User: The target is a 4Fe-4S Mo/W bis-MGD-type domain-containing protein: MKEMICILCPMGCHLNIDIENDYKVTGNSCPKGAVYGKEELIAPKRVVTSIVRVSGGIHHMVPVKTDKPIPKELIFQCMELLKDIKIQSPQKIGAVVLNNILGTDANIVLTRDI

The starting antibody Fv is: VH: EVQLVQSGAEVKKPGESLKISCKGSGYTFTSAYIAWVRQMPGKGLEWMGMINPDDGLIRYSPSFQGQVTISADKSITTAYLQWSSLKASDTAMYYCARLKYSRDRISFYWGQGTLVTVSS VL: DIVMTQTPLSSPVTLGQPASISCRSSQSGVSTVLGKYLSWLQQRPGQPPRLLIYKASKRDSGVPDRFSGSGAGTDFTLKISRVEAEDVGVYYCMQHIQTPFTFGGGTKVEIK

Advisor: All structures and binding effects here are predicted, so experiments might show something different.

User: Numbering each chain sequentially, what about Q to N at position 98 of VL?

Advisor: The glutamine rests against target N99. This candidate scores below the start and has no reliable pose. The shorter amide may not reach as well.

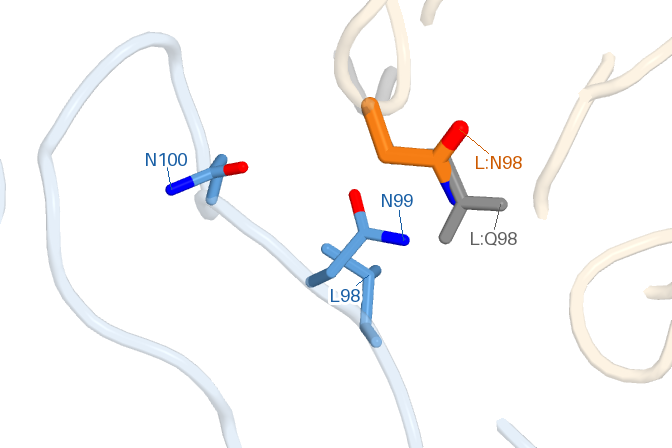
Q to N at VL position 98 near target L98, N99 and N100, with the old side chain gray, the new orange and the target's residues blue. Here and below, any dashes link polar atoms that lie close in one sampled model; the discussion ignores those that don't recur across predictions.

User: And Q to Y at position 98 with T to L at position 99, both in VL?

Advisor: VL Q98 touches target N99, and VL T99 hydrogen-bonds to target N100. The pair scores far below the start, with uncertain placement. Larger, less polar residues may suit these asparagines poorly, though neither mutation can be singled out.

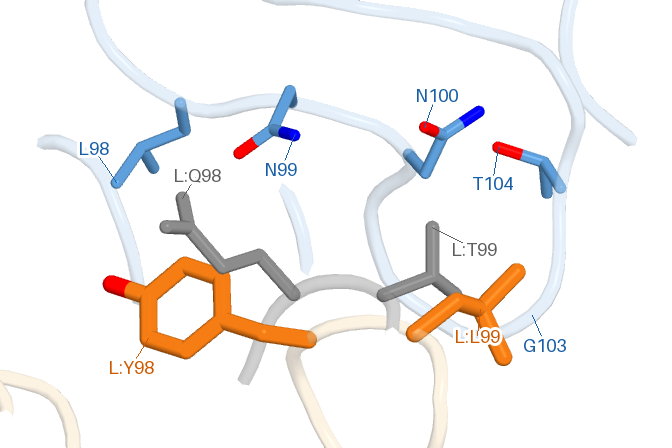
Q to Y at VL position 98 and T to L at 99, with target N99 and N100.

User: What does Y to F at position 37 of VL do?

Advisor: The tyrosine lies against target L81 and L102. Phenylalanine scores above it, making this the best design so far. The ring keeps both leucines and adds target Q77, while VL I97 gains a backbone hydrogen bond with target L102 and some other contacts lapse. This hydrophobic patch probably favors a ring without a hydroxyl.

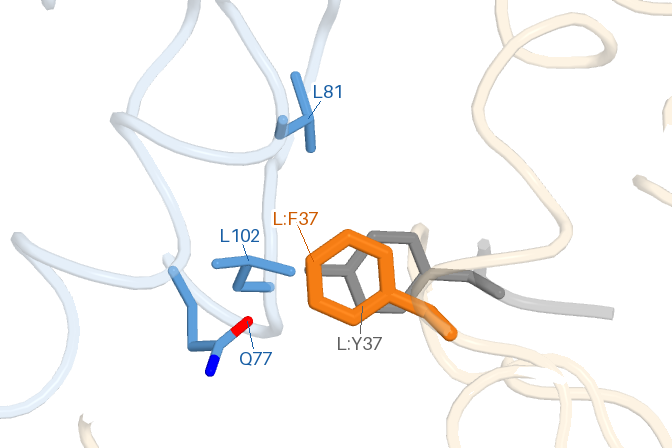
Y to F at VL position 37, with target Q77, L81 and L102.

User: Keeping VL F37, how about Y to N at position 101 of VH?

Advisor: This tyrosine covers target L74, Q77 and L102. The candidate scores far below the best design so far and cannot be placed reliably. A small amide likely cannot replace a ring against the leucines.

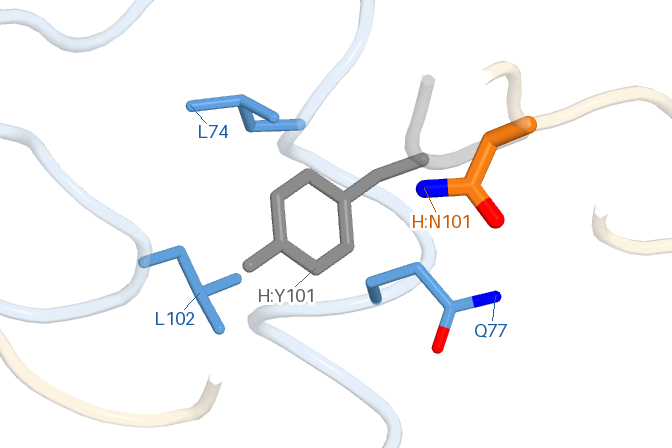
Y to N at VH position 101, with target L74, Q77 and L102.

User: And L to N at position 57 of VH?

Advisor: The leucine contacts target T104 and D105. Asparagine scores far below it. It still touches target D105, but the antibody shifts: VH Y33 trades its hydrogen bond to target L102 for bonds to D105, and VH D55 loses its salt bridge to target K45. The leucine's nonpolar bulk may keep the antibody seated.

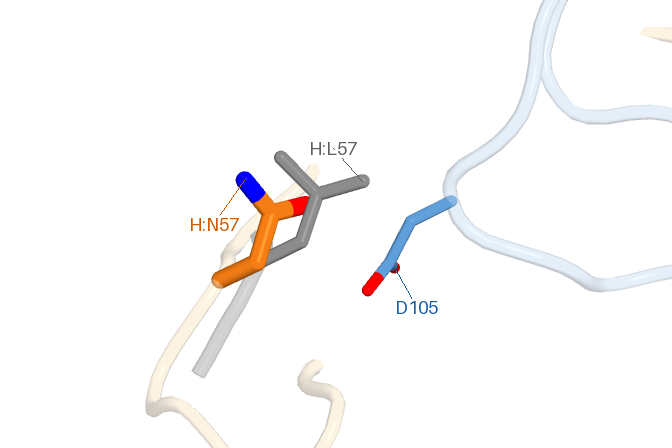
L to N at VH position 57, with target D105.

User: What about G to I at position 29 of VL?

Advisor: The glycine makes no consistent target contact. This candidate scores far below the best design so far, with no dependable pose. Contacts do not explain it; perhaps CDR-L1 needs glycine's flexibility or small size.

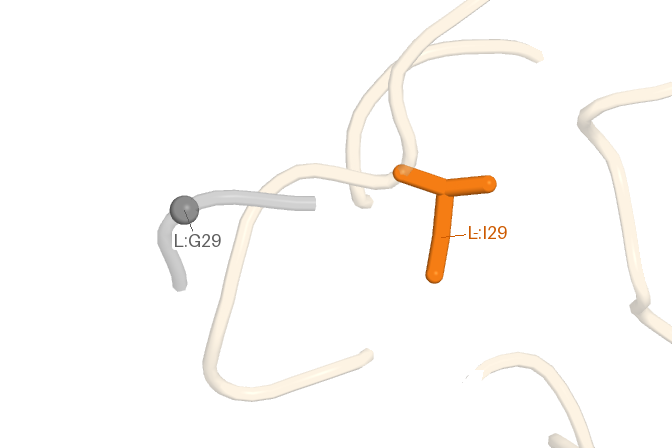
G to I at VL position 29, overlaid on the earlier pose.

User: How does I to L at position 97 of VL fare?

Advisor: The isoleucine touches target L81 and shares a backbone hydrogen bond with target L102. Leucine scores below it. The new side chain only grazes target L81 and L98, and VL F37 and VH I106 lose contact with target Q77. Where the side chain branches seems to matter for the fit.

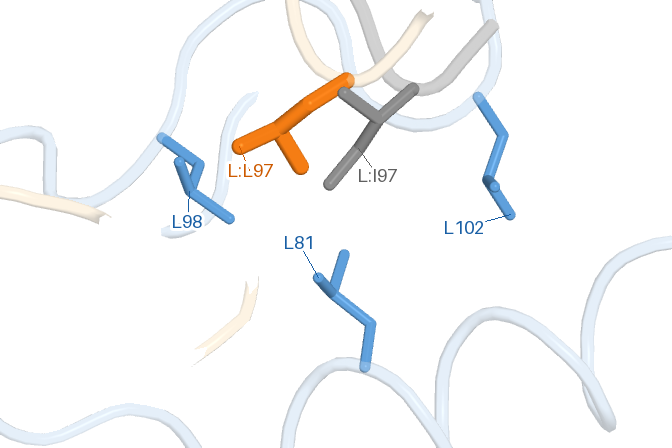
I to L at VL position 97, with target L81, L98 and L102.

User: And K to S at position 55 of VL?

Advisor: The lysine just brushes target Q77. The candidate scores about level with the best design so far and is not kept. Serine makes no lasting contact, suggesting this position contributes little.

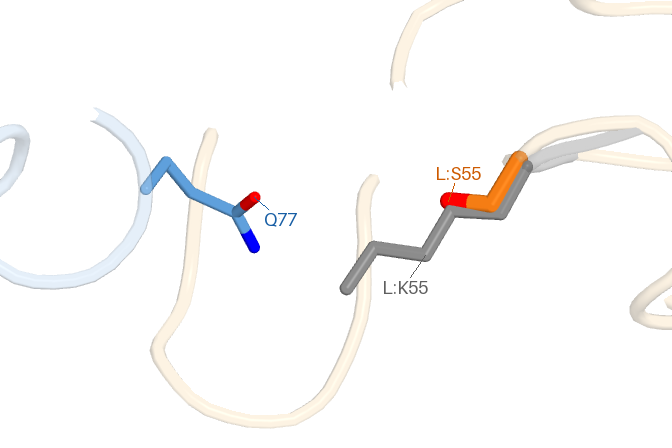
K to S at VL position 55, with target Q77.

User: What about R to H at position 59 with S to T at position 102, both in VH?

Advisor: VH R59 hydrogen-bonds to target N100 and touches G103, while the VH S102 backbone bonds to target Q77. Together the mutations score far below the best design so far, and the pose is uncertain. Histidine may lack arginine's reach, but either change could contribute.

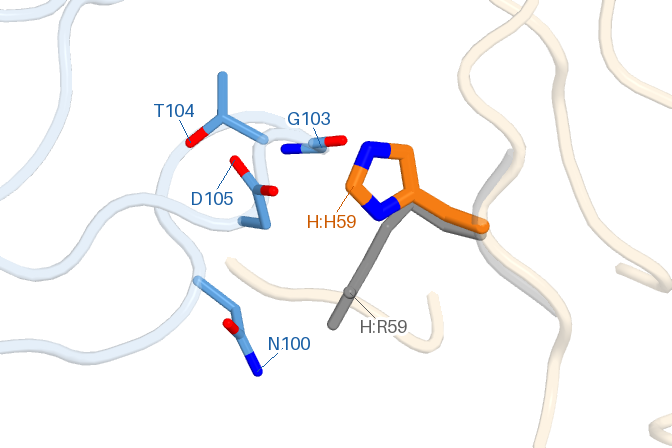
R to H at VH position 59, with target N100 and G103.

User: And Y to G at position 33 with R to I at position 103, both in VH?

Advisor: VH Y33 touches target L74 and G103 and hydrogen-bonds to the target backbone at L102 and G103. VH R103 leans on target F76. This pair scores far below the best design so far, with no trustworthy pose. Losing the ring and hydroxyl is plausibly costly, though the two effects cannot be separated.

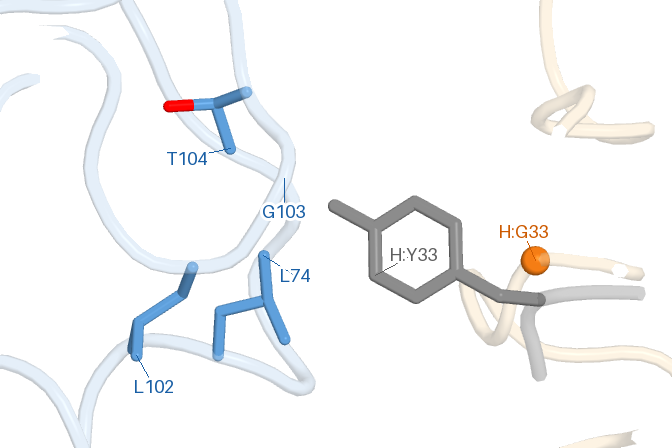
Y to G at VH position 33, with target L74, L102 and G103.

User: What does R to Q at position 59 of VH do alone?

Advisor: The arginine reaches target N100 and G103, as before. Glutamine scores far below it and leaves the placement unresolved. Since glutamine can also hydrogen-bond, arginine's length or charge probably matters.

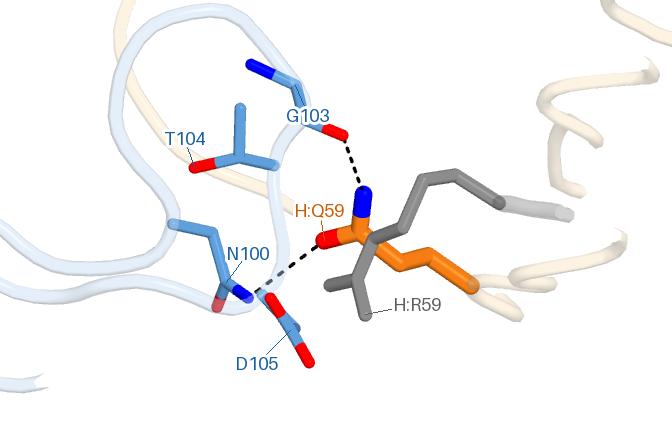
R to Q at VH position 59, with target N100, G103 and D105.

User: How about V to P at position 33 of VL?

Advisor: The valine sits against target D84 and I85. This candidate scores above the best design so far and replaces it. Proline keeps the D84 contact, VL S31 gains a backbone hydrogen bond with target K86, and VL K36 gains a salt bridge and hydrogen bond to target E80. VL Q98 loses a hydrogen bond to target N99. Proline may hold CDR-L1 in a shape that suits the target's helix and adjoining strand.

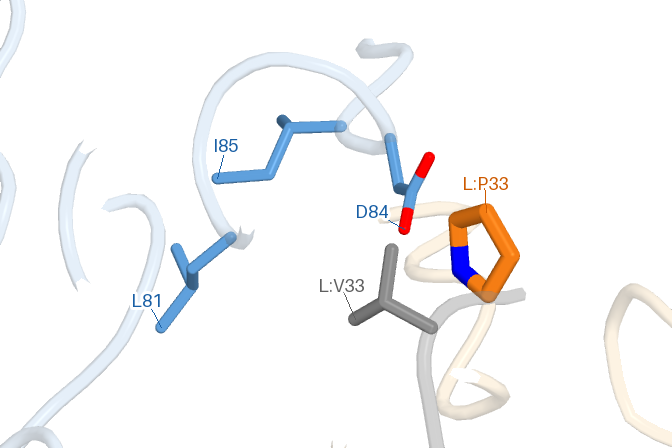
V to P at VL position 33, with target L81, D84 and I85.

User: Keeping VL P33, what about D to G at position 54 with S to L at position 102, both in VH?

Advisor: VH D54 touches target I42 and A43 and lies near the similarly negative E73. The VH S102 backbone bonds to target Q77. The pair scores above the best design so far, and both carry forward. VH G54 only skims target A43, while VH L102 keeps the backbone bond. VL T99 gains a hydrogen bond to target N100, though VL loses some packing against target Q77 and E80. Less charge repulsion is a plausible reason, but neither mutation is tested alone.

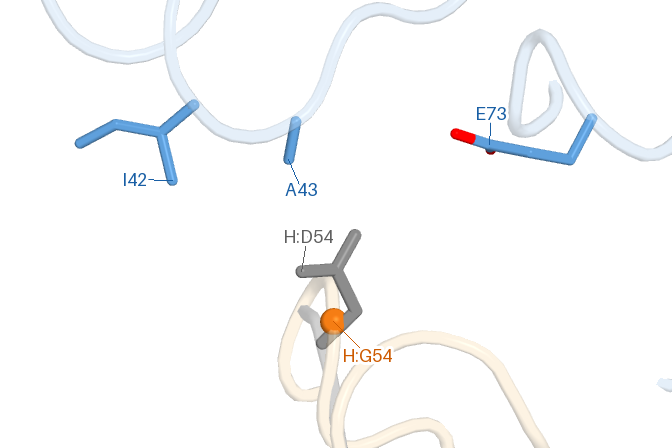
D to G at VH position 54, with target I42, A43 and E73.

User: And S to L at position 31 of VL?

Advisor: The serine lies against target K86, their backbones hydrogen-bonded. With leucine, the candidate scores below the best design so far. The new residue has no stable contact, VL V30 loses target I87, and VL P33 loses target L81 and D84, although VL Q98 regains target N99. The extra bulk may push CDR-L1 away.

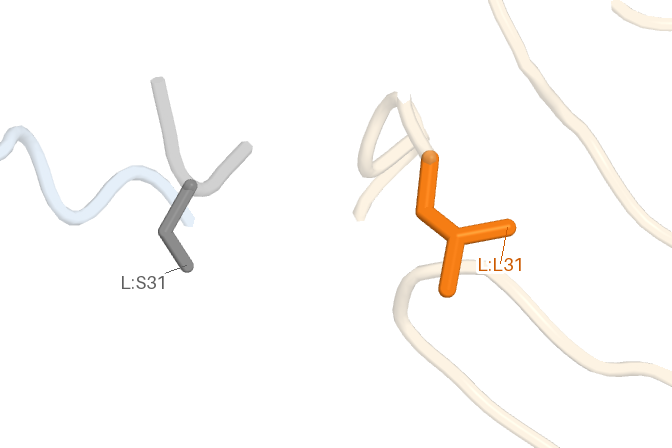
S to L at VL position 31, with the earlier binder overlaid on the new pose.

User: What about D to P at position 55 of VH?

Advisor: The aspartate forms a salt bridge with target K45. Proline scores far below it. It touches target P71 instead, and VL T99 loses a hydrogen bond to target N100. The missing charge pair is a likely cause, and proline may also distort the loop.

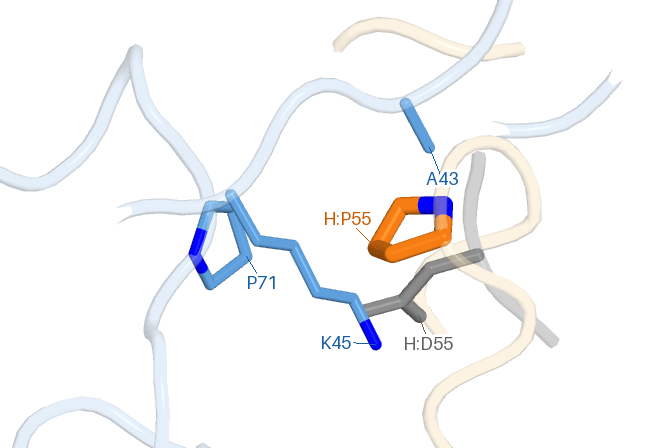
D to P at VH position 55, with target A43, K45 and P71.

User: And M to V at position 50 with R to S at position 59, both in VH?

Advisor: VH M50 covers target G103, while VH R59 bonds to target N100 and now touches D105. The candidate scores far below the best design so far, with no clear pose. That fits a need for arginine, leaving valine's effect unknown.

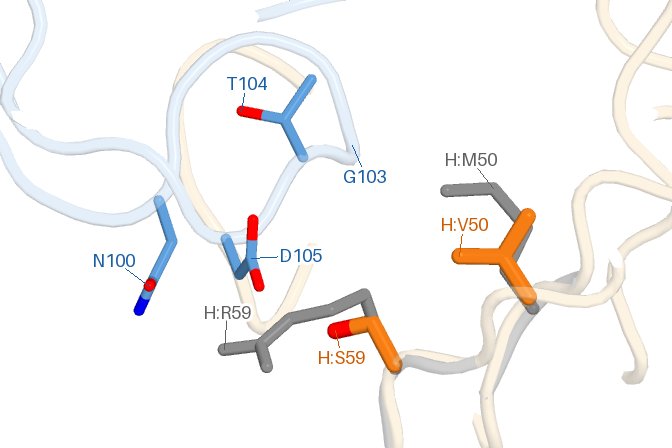
M to V at VH position 50 and R to S at 59, with target N100, G103 and D105.

User: How about R to Y at position 59 with R to T at position 103, both in VH?

Advisor: VH R59 meets target N100 and D105, and VH R103 meets target F76. Replacing both scores far below keeping them, and the new contacts are uncertain. Tyrosine may be another poor substitute at VH 59, but the threonine could also matter.

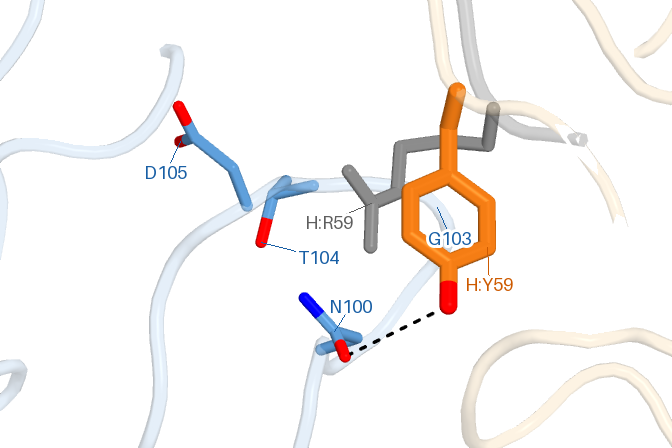
R to Y at VH position 59, with target N100 and D105.

User: Which candidate is best overall?

Advisor: It combines Y to F at position 37 and V to P at position 33 in VL with D to G at position 54 and S to L at position 102 in VH. It scores far above the start, with a confidently predicted interface: VH: EVQLVQSGAEVKKPGESLKISCKGSGYTFTSAYIAWVRQMPGKGLEWMGMINPGDGLIRYSPSFQGQVTISADKSITTAYLQWSSLKASDTAMYYCARLKYLRDRISFYWGQGTLVTVSS VL: DIVMTQTPLSSPVTLGQPASISCRSSQSGVSTPLGKFLSWLQQRPGQPPRLLIYKASKRDSGVPDRFSGSGAGTDFTLKISRVEAEDVGVYYCMQHIQTPFTFGGGTKVEIK

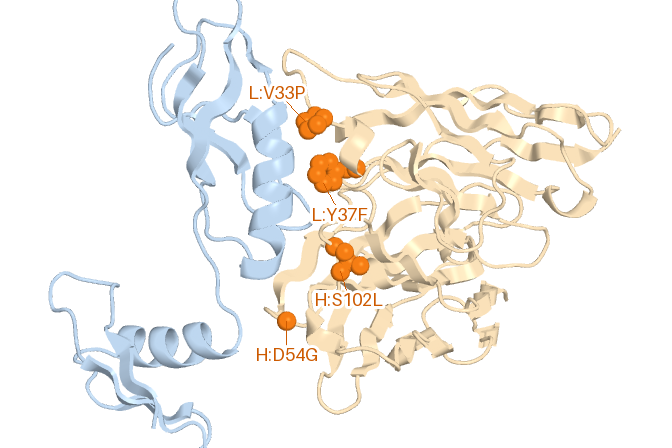
The whole final complex, target pale blue and binder pale orange, with side chains that differ from the start as orange spheres.

User: What does this target want from a binder?

Advisor: The predictions favor hydrophobic cover for target L74, L81 and L102, supplied by tyrosine at VH 101, phenylalanine at VL 37 and isoleucine at VL 97. Along the target loop from N100 to D105, they favor a long, positive arginine at VH 59 and a nonpolar leucine at VH 57. VH Y33, VH M50 and VL T99 also meet this loop, and VH R103 meets target F76, though their individual importance is untested.

They also favor complementary charges, with VH D55 facing target K45, VL K36 facing target E80 and D84, and possibly no acid at VH 54 near target E73. In CDR-L1, they prefer glycine at VL 29, a small serine at VL 31 and proline at VL 33. The changes to avoid are added bulk at VL 29 or 31, asparagine at VH 57, VH 101 or VL 98, leucine at VL 97, proline at VH 55, and loss of the arginine at VH 59.